Reshaping a nanobody against an AMP-binding enzyme domain

The target is an AMP-binding enzyme C-terminal domain-containing protein from Pseudomonadota, possibly just one domain of it.

Target sequence: MFIPKVELAIDEIDGILESAVIGIPDQDFGEAVAALIVYEKNECTPEVEQILKLLREKISNFKVPKQIVAIDELPRNTMGKVQKNILRDSFAMLNSKSS

Starting nanobody: EVQLVESGGGLVQPGGSLRLSCAASGSSSKYFLKAWYRQAPGKGRELVAGIYSGGTRHYADSVKGRFTISRDNAKNTLYLQMNSLRPEDTAVYYCAFATIDLPRGRLTDYWGQGTLVTVSS

Structure prediction before any mutation:
């Protein structure tokens, strides 16, 4: 699984505090990579397209997330573990269509 | 309990503009995700636009370039600017806010009652 390498690459970008990388369902029976990022306070906030450009220079194209979204903070339980299932649910909410 | 109230709907001619507002009242947590949905007569509810807490916006293909989602966190208000309206945009528009329920490990979403937009000559 290449997810920790992608998270490290994103976390090295100036202006990004932390990230979580998840797999989400793709409509053609595949899995797509998505990233949720938290921007650093008091820093320039790179645009998503700038982040994608930097990632293409550092990692293989198939590992580059197809979607990157910004959030205020990663959801963590009391043990400090990022709750990636909640992050996946947010993509399902925006990507689902009724009937 | 959070209550969401939409406003700004009405009758408008094709090519016209409307701005929808959604005001949240009651006790509130920080919201992870805010979105607009719509439901046309005889059709299912579909996403129109969403905005994540960090500011990233998402739009349905059918409205890209015509609609703009925005927010005012100080007023706990979500907006949808709708330009270049078409008859196909006729629907009841709903706002939805989602919070993270960390103890239960899930999203909890709240919905408004809807506001009708009619685009017709």
């Amino acid at each position: 699984m290449f997810i920790p390498k992608v998270e490290l690459a994103i976390d090295e970008i100036d202006g990004i505090l932390e990230s979580a990388v998840i797999g989400i369902p793709d409509q053609d029976f595949g899995e797509a990579v998505a990233a949720l990022i938290v921007y650093e306070k008091n820093e320039c906030t790179p645009e998503v397209e700038q982040i994608l450009k930097l990632l293409r220079e550092k990692i293989s194209n198939f590992k580059v997330p197809k979607q990157i979204v910004a959030i205020d903070e990663l959801p963590r339980n009391t043990m400090g573990k990022v709750q990636k299932n909640i992050l996946r649910d947010s993509f399902a909410m925006l990507n689902s269509k009724s009937s | 309990e959070v209550q969401l109230v939409e406003s700004g709907g009405g009758l408008v001619q094709p090519g016209g503009s409307l701005r929808l507002s959604c005001a949240a009242s009651g006790s509130s947590s920080k919201y992870f995700l805010k979105a607009w949905y719509r439901q046309a007569p005889g059709k299912g509810r579909e996403l129109v636009a969403g905005i994540y807490s960090g500011g990233t916006r998402h739009y349905a293909d059918s409205v890209k370039g015509r609609f703009t989602i925005s927010r005012d966190n100080a007023k706990n208000t979500l907006y949808l600017q709708m330009n270049s309206l078409r008859p196909e945009d006729t629907a009841v528009y709903y706002c939805a806010f989602a919070t993270i329920d960390l103890p239960r490990g899930r999203l909890t979403d709240y919905w408004g009652q809807g506001t009708l937009v009619t685009v017709s000559s």

The target's site spans a strand (Val69 to Ile71), the following loop (Asp72 to Pro75) and a helical stretch (Asn85 to Leu94). Numbering runs sequentially along each chain, not by an antibody scheme.

All structures and outcomes here are computed predictions, with no binding measured. Each round changes binder residues in the working design, the best so far, and the partners they touch belong to the target.

1. Phenylalanine goes in place of Ser53, leucine in place of Gly105 and valine in place of Asp109. Ser53 and Gly105 hydrogen-bond to target Asp72 and Asn85 respectively, while Asp109 grazes Met93. Does the binder now bind more or less avidly? Result: Far less avidly, the model predicts. No reliable complex emerges, perhaps because bulky groups crowd the two hydrogen bonds.

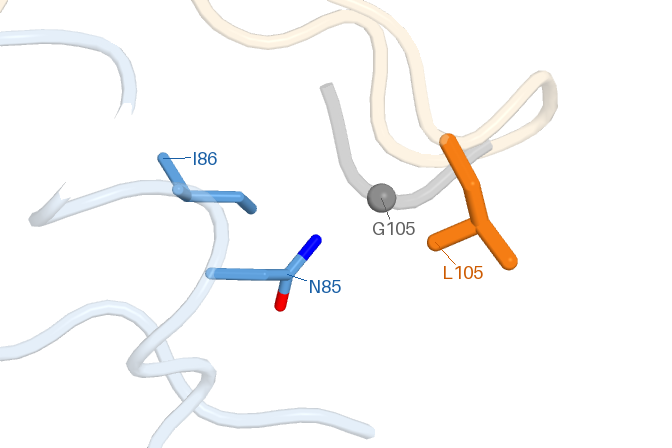
Leucine in place of Gly105, overlaid on the earlier pose, with the old residue gray, the new orange, and target Asn85 and Ile86 blue. Dashes in these pictures mark polar contacts in a single prediction; the discussion ignores those that don't recur across predictions.

2. In which direction do leucine in place of Phe32 and valine in place of Gly105 push binding? Phe32 rests against target Ile71, Leu87 and Ser90, and Gly105's backbone bonds to Asn85. Result: Upward, by prediction, and both changes are kept. Leu32 retains those partners, and Val105 keeps the bond while reaching Gln83. Binder Tyr52 gains a hydrogen bond to target Ser90. Leucine may fit the hydrophobic patch more easily, though either change could be responsible.

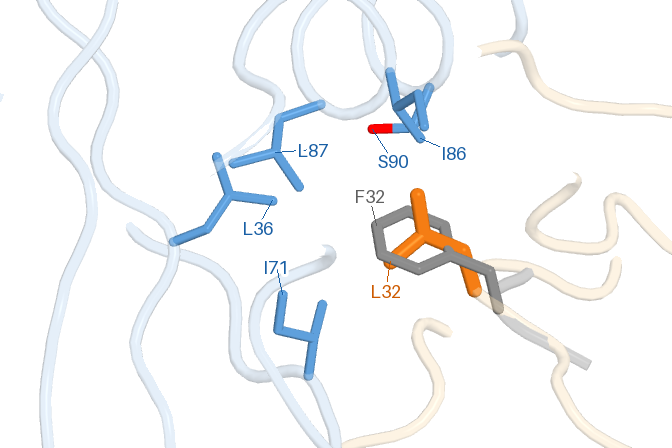
Leucine in place of Phe32, among target Ile71, Ile86, Leu87 and Ser90.

3. Good or bad for binding: leucine in place of Tyr52 and tyrosine in place of Gly54? Tyr52 covers target Val69, Ile71, Ser90 and Leu94, and Gly54 pairs backbone to backbone with Ala70. Result: Very bad, as modelled. The binder cannot be placed with confidence. Losing the ring at 52 or crowding the backbone pairing could explain it.

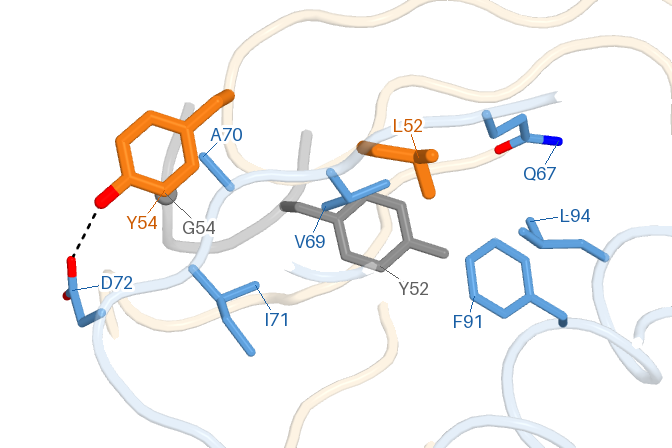
Leucine at 52 and tyrosine at 54, near target Val69, Ala70 and Ile71.

4. Next come phenylalanine in place of Tyr52, proline in place of Ile100 and glycine in place of Val105. Tyr52 bonds to target Ser90, Ile100 touches Pro75 and Ile86, and Val105 meets Gln83 and Asn85. Is binding more or less avid? Result: More avid, the prediction suggests, and all three enter the working design. Phe52 keeps Val69, Ile71 and Leu94, Pro100 keeps Ile86, and Gly105 still bonds to Asn85. The Ser90 bond goes, as does binder Arg45's hold on target Ser98, so the contacts do not explain the gain.

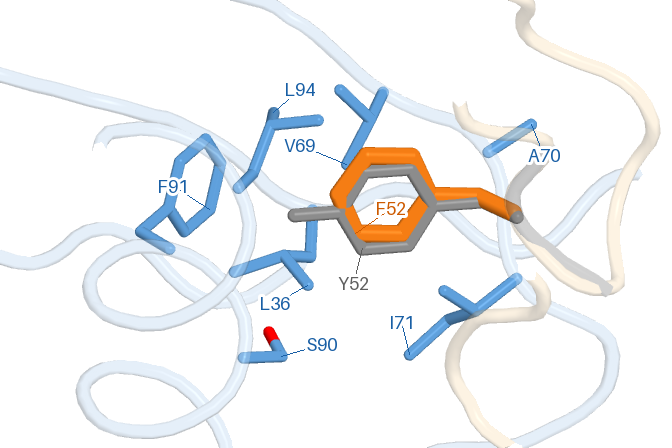
Phenylalanine in place of Tyr52, beside target Val69, Ile71, Ser90 and Leu94.

5. Which way do serine in place of Thr56 and threonine in place of Leu102 push binding? Thr56 touches target Val69 and bonds to Ala70, while Leu102 leans on Pro75. Result: Nowhere; predicted binding stays about level, and neither is kept. Those contacts survive, and Thr102 adds a backbone bond to Gln83. Both positions seem to tolerate modest trimming.

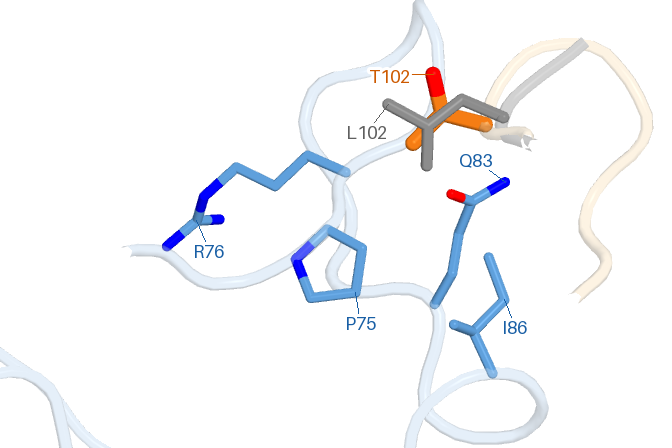
Threonine in place of Leu102, near target Pro75 and Gln83.

6. Good or bad: glutamate in place of both Lys30 and Asp109, with arginine in place of Leu32? Lys30 touches target Glu73, Asp109 touches Met93, and Leu32 nestles among Ile71, Ile86, Leu87 and Ser90. Result: Very bad, by computation. No dependable arrangement appears. Arginine probably buries a charge, and Glu30 may repel target Glu73.

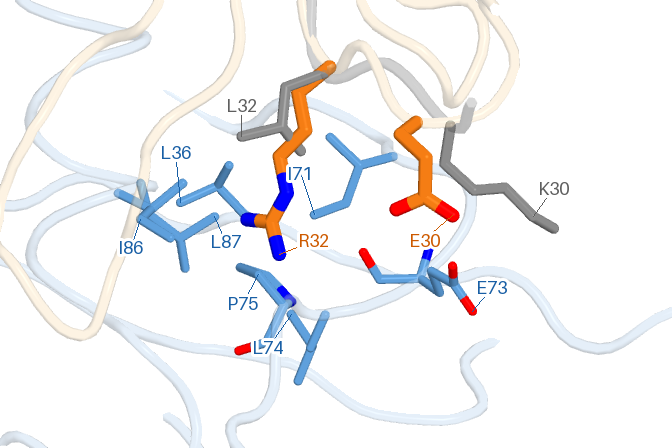
Arginine at 32 and glutamate at 30, overlaid on the earlier pose near target Ile71, Glu73 and Leu87.

7. With arginine in place of Leu32 and isoleucine in place of Leu102, is binding more or less avid? Leu32 lies between the target's strand and helix, and Leu102 against its Pro75. Result: Far less avid, as predicted. Docking is again uncertain. The recurring arginine is the likelier cause, since isoleucine is a mild substitution.

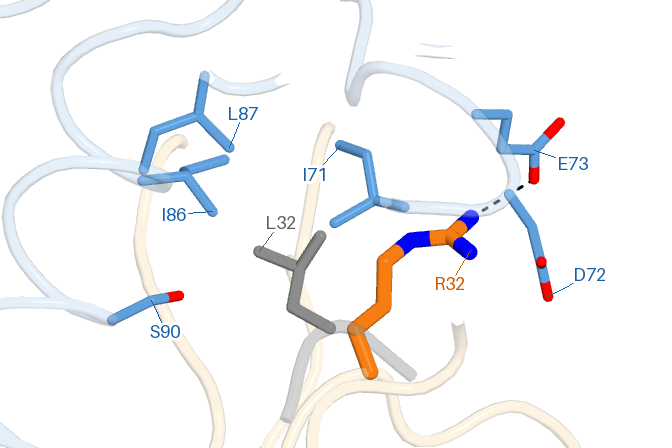
Arginine in place of Leu32, near target Ile71, Ile86 and Leu87.

8. Tyrosine goes in place of both Leu32 and Asp109, and histidine in place of Ser53. Leu32 occupies the hydrophobic patch, Asp109 meets target Met93, and Ser53 bonds to Asp72's backbone. Where does binding go? Result: Steeply downward in the model. It finds no convincing fit, possibly because the rings need more room than the site offers.

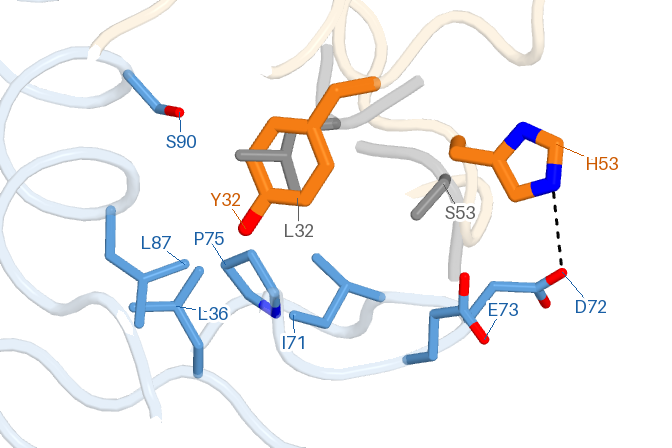
Tyrosine at 32 and histidine at 53, near target Ile71, Asp72 and Leu87.

9. Good or bad: lysine in place of Ser53 and serine in place of Gly54? The originals bond to the backbones of target Asp72 and Ala70. Result: Very bad for predicted binding. Ser54 still bonds to Ala70, but Lys53 touches Asp72 without a hydrogen bond. Binder Leu32 loses target Leu87 and Ser90, suggesting a shift that a new salt bridge from binder Arg106 to target Asp89 cannot offset.

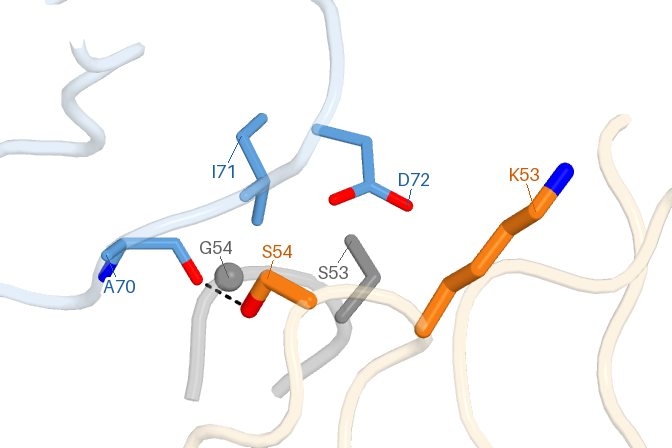
Lysine at 53 and serine at 54, beside target Ala70, Ile71 and Asp72.

10. After serine in place of Phe52 and tryptophan in place of Asp109, is binding more or less avid? Phe52 covers target Val69, Ile71 and Leu94, and Asp109 touches Met93. Result: Much less avid, the model suggests. Ser52 trades that coverage for a bond to Ala70, while Trp109 stays on Met93. Binder Tyr37 loses its bond to target Met93. Lost hydrophobic packing is a plausible cause.

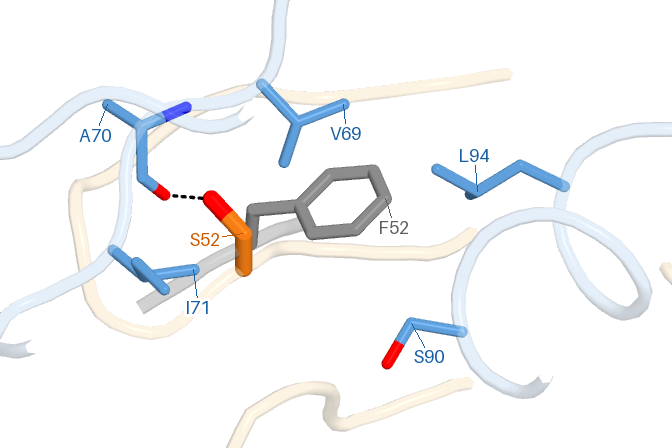
Serine in place of Phe52, near target Val69, Ala70, Ile71 and Leu94.

11. Asparagine goes in place of Gly54, arginine in place of Thr56 and serine in place of Asp101. Gly54 and Thr56 bond to target Ala70, while Asp101 has no regular partner. Which way does binding move? Result: Sharply downward, by prediction. The binder's position is unresolved, perhaps because larger residues disturb its pairing with the strand.

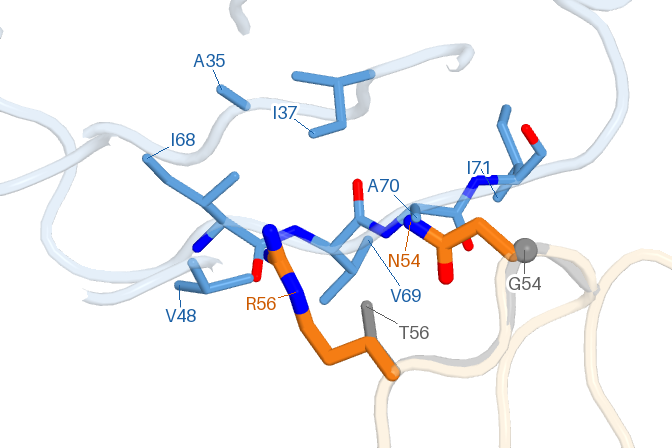
Asparagine at 54 and arginine at 56, overlaid on the earlier pose near target Val69 and Ala70.

12. Good or bad: arginine in place of Lys30, histidine in place of Leu33 and alanine in place of Gly55? Lys30 meets target Glu73, Leu33 presses on Met93 and Leu94, and Gly55 brushes Ala70. Result: Very bad, as computed. No trustworthy complex forms. Histidine may be too polar for its neighbours, or alanine may strain the turn.

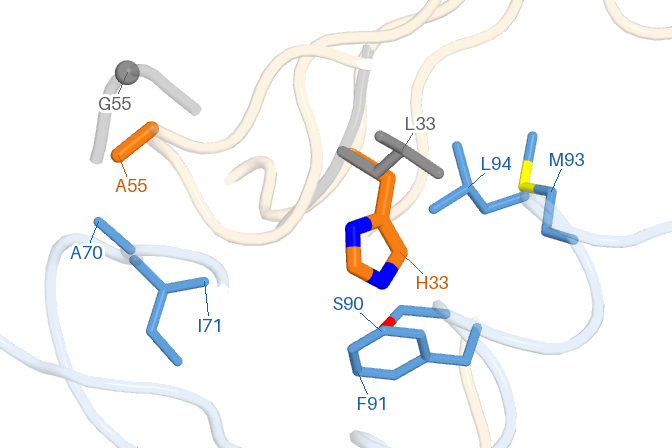
Histidine at 33 and alanine at 55, overlaid on the earlier pose near target Ala70, Met93 and Leu94.

13. Valine goes in place of Gly55, aspartate in place of Leu102 and lysine in place of Gly105. The originals sit by target Ala70, Pro75 and Asn85 respectively. Is binding more or less avid? Result: Far less avid, the model indicates. It settles on no clear placement. Replacing two glycines may distort the loops, and aspartate is a poor match for proline's nonpolar ring.

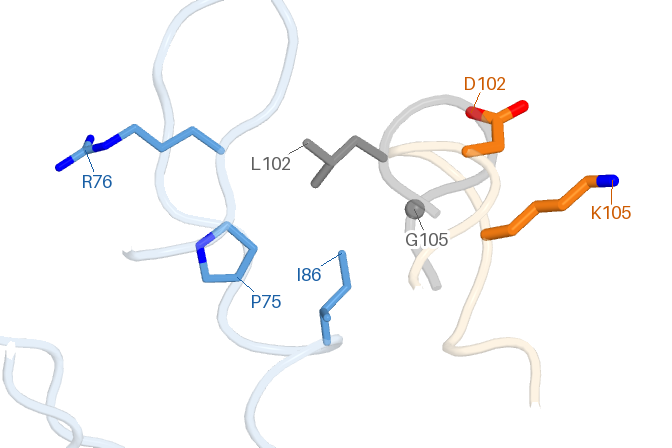
Aspartate at 102 and lysine at 105, near target Pro75, Arg76 and Ile86.

14. Where do arginine in place of Lys30, aspartate in place of Pro100 and proline in place of Gly105 push binding? The originals contact target Glu73, Ile86 and Asn85 respectively. Result: Downward, as modelled. Arg30 gains a salt bridge to Glu73 and Pro105 keeps the Asn85 bond, but Asp100 leaves Ile86 for Pro75. Binder Leu32 also loses target Leu87 and Ser90, so poorer packing may outweigh the bridge.

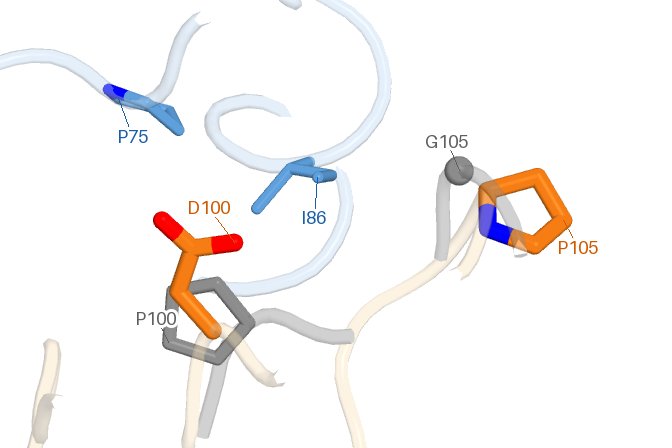
Aspartate at 100 and proline at 105, near target Pro75 and Ile86.

15. Good or bad: phenylalanine in place of Leu32 and asparagine in place of Ser53? Leu32 touches target Ile71, Ile86, Leu87 and Ser90, and Ser53 bonds to Asp72. Result: Bad, the model predicts. Asn53 keeps the bond, but Phe32 exchanges target Ile86 for Leu36, and binder Gly105 and Leu107 release target Asn85 and Ile86. The extra bulk may nudge the binder's CDR3 loop along the helix.

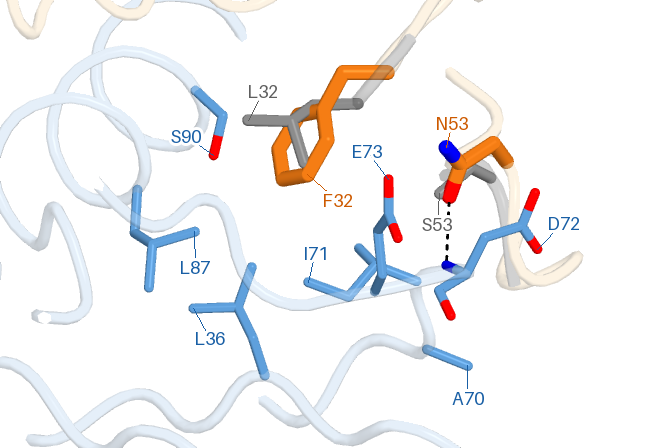
Phenylalanine at 32 and asparagine at 53, near target Leu36, Ile71 and Asp72.

16. Valine goes in place of Leu32, isoleucine in place of Phe52 and tyrosine in place of Pro100. Leu32 and Phe52 share target Ile71, and Pro100 rests on Ile86. Is binding more or less avid? Result: Much less avid, by prediction. Ile52 keeps the ring's partners and Tyr100 bonds to Glu73, but Val32 only skims Ile71 and Ser90. Valine may be too short to fill the patch.

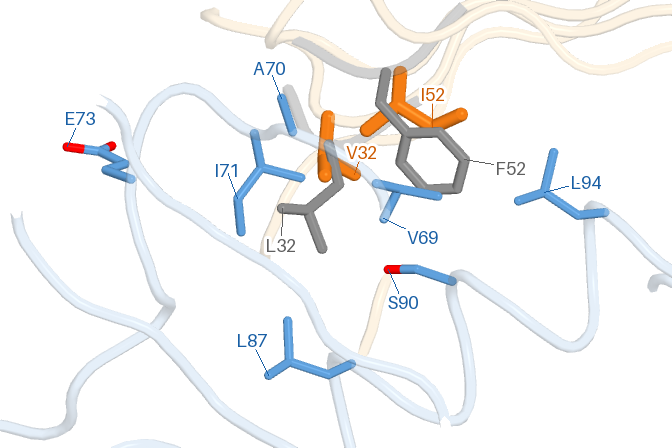
Valine at 32 and isoleucine at 52, near target Val69, Ile71 and Ser90.

17. Isoleucine goes in place of both Pro100 and Thr108, and asparagine in place of Leu102. Pro100 touches target Ile86, Leu102 touches Pro75, and Thr108 has no lasting contact. Which way does binding go? Result: Far downward, as computed. Ile100 moves to Glu73 and Pro75, Asn102 merely grazes Ile86, and Ile108 reaches Met93. Binder Tyr37 and Ala98 lose target Met93, and the Asn85 bond goes, suggesting a disturbed seat on the helix.

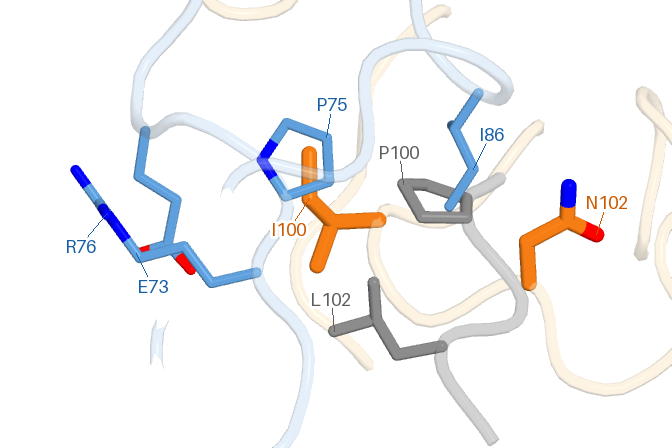
Isoleucine at 100 and asparagine at 102, near target Glu73, Pro75 and Ile86.

The best design comes from round 4 and is predicted to be far better than the start. It carries leucine in place of Phe32, phenylalanine in place of Tyr52 and proline in place of Ile100.

Final sequence: EVQLVESGGGLVQPGGSLRLSCAASGSSSKYLLKAWYRQAPGKGRELVAGIFSGGTRHYADSVKGRFTISRDNAKNTLYLQMNSLRPEDTAVYYCAFATPDLPRGRLTDYWGQGTLVTVSS

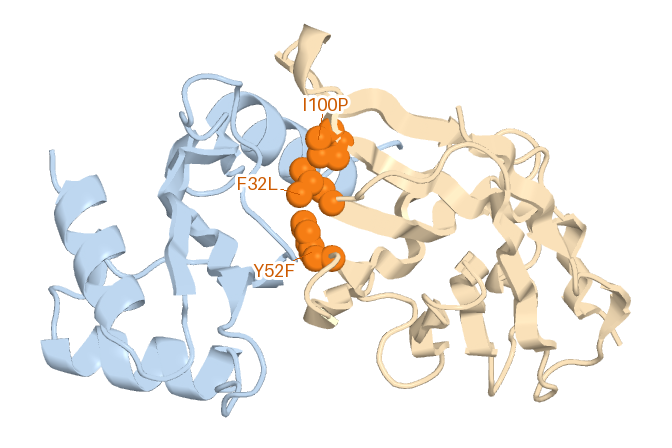
The final complex, with the target pale blue, the binder pale orange and side chains that differ from the start as orange spheres.

Because changes always come in groups, single-position preferences are inferences. The predictions favor well-sized hydrophobic side chains on the binder: Leu32 between target Ile71 and the helix, Phe52 over Val69, Ile71 and Leu94, Leu33 against Met93 and Leu94, and Pro100 on Ile86. They also favor small residues where the binder hydrogen-bonds: Ser53 to target Asp72, Gly54 and threonine or serine at 56 to Ala70, and Gly105 to Asn85, though valine also fits there. They disfavor charge, extra bulk or a shorter side chain at 32, losing the ring at 52, and enlarging positions 53 to 55. In these models, a new salt bridge does not rescue a design that gives up its hydrophobic packing.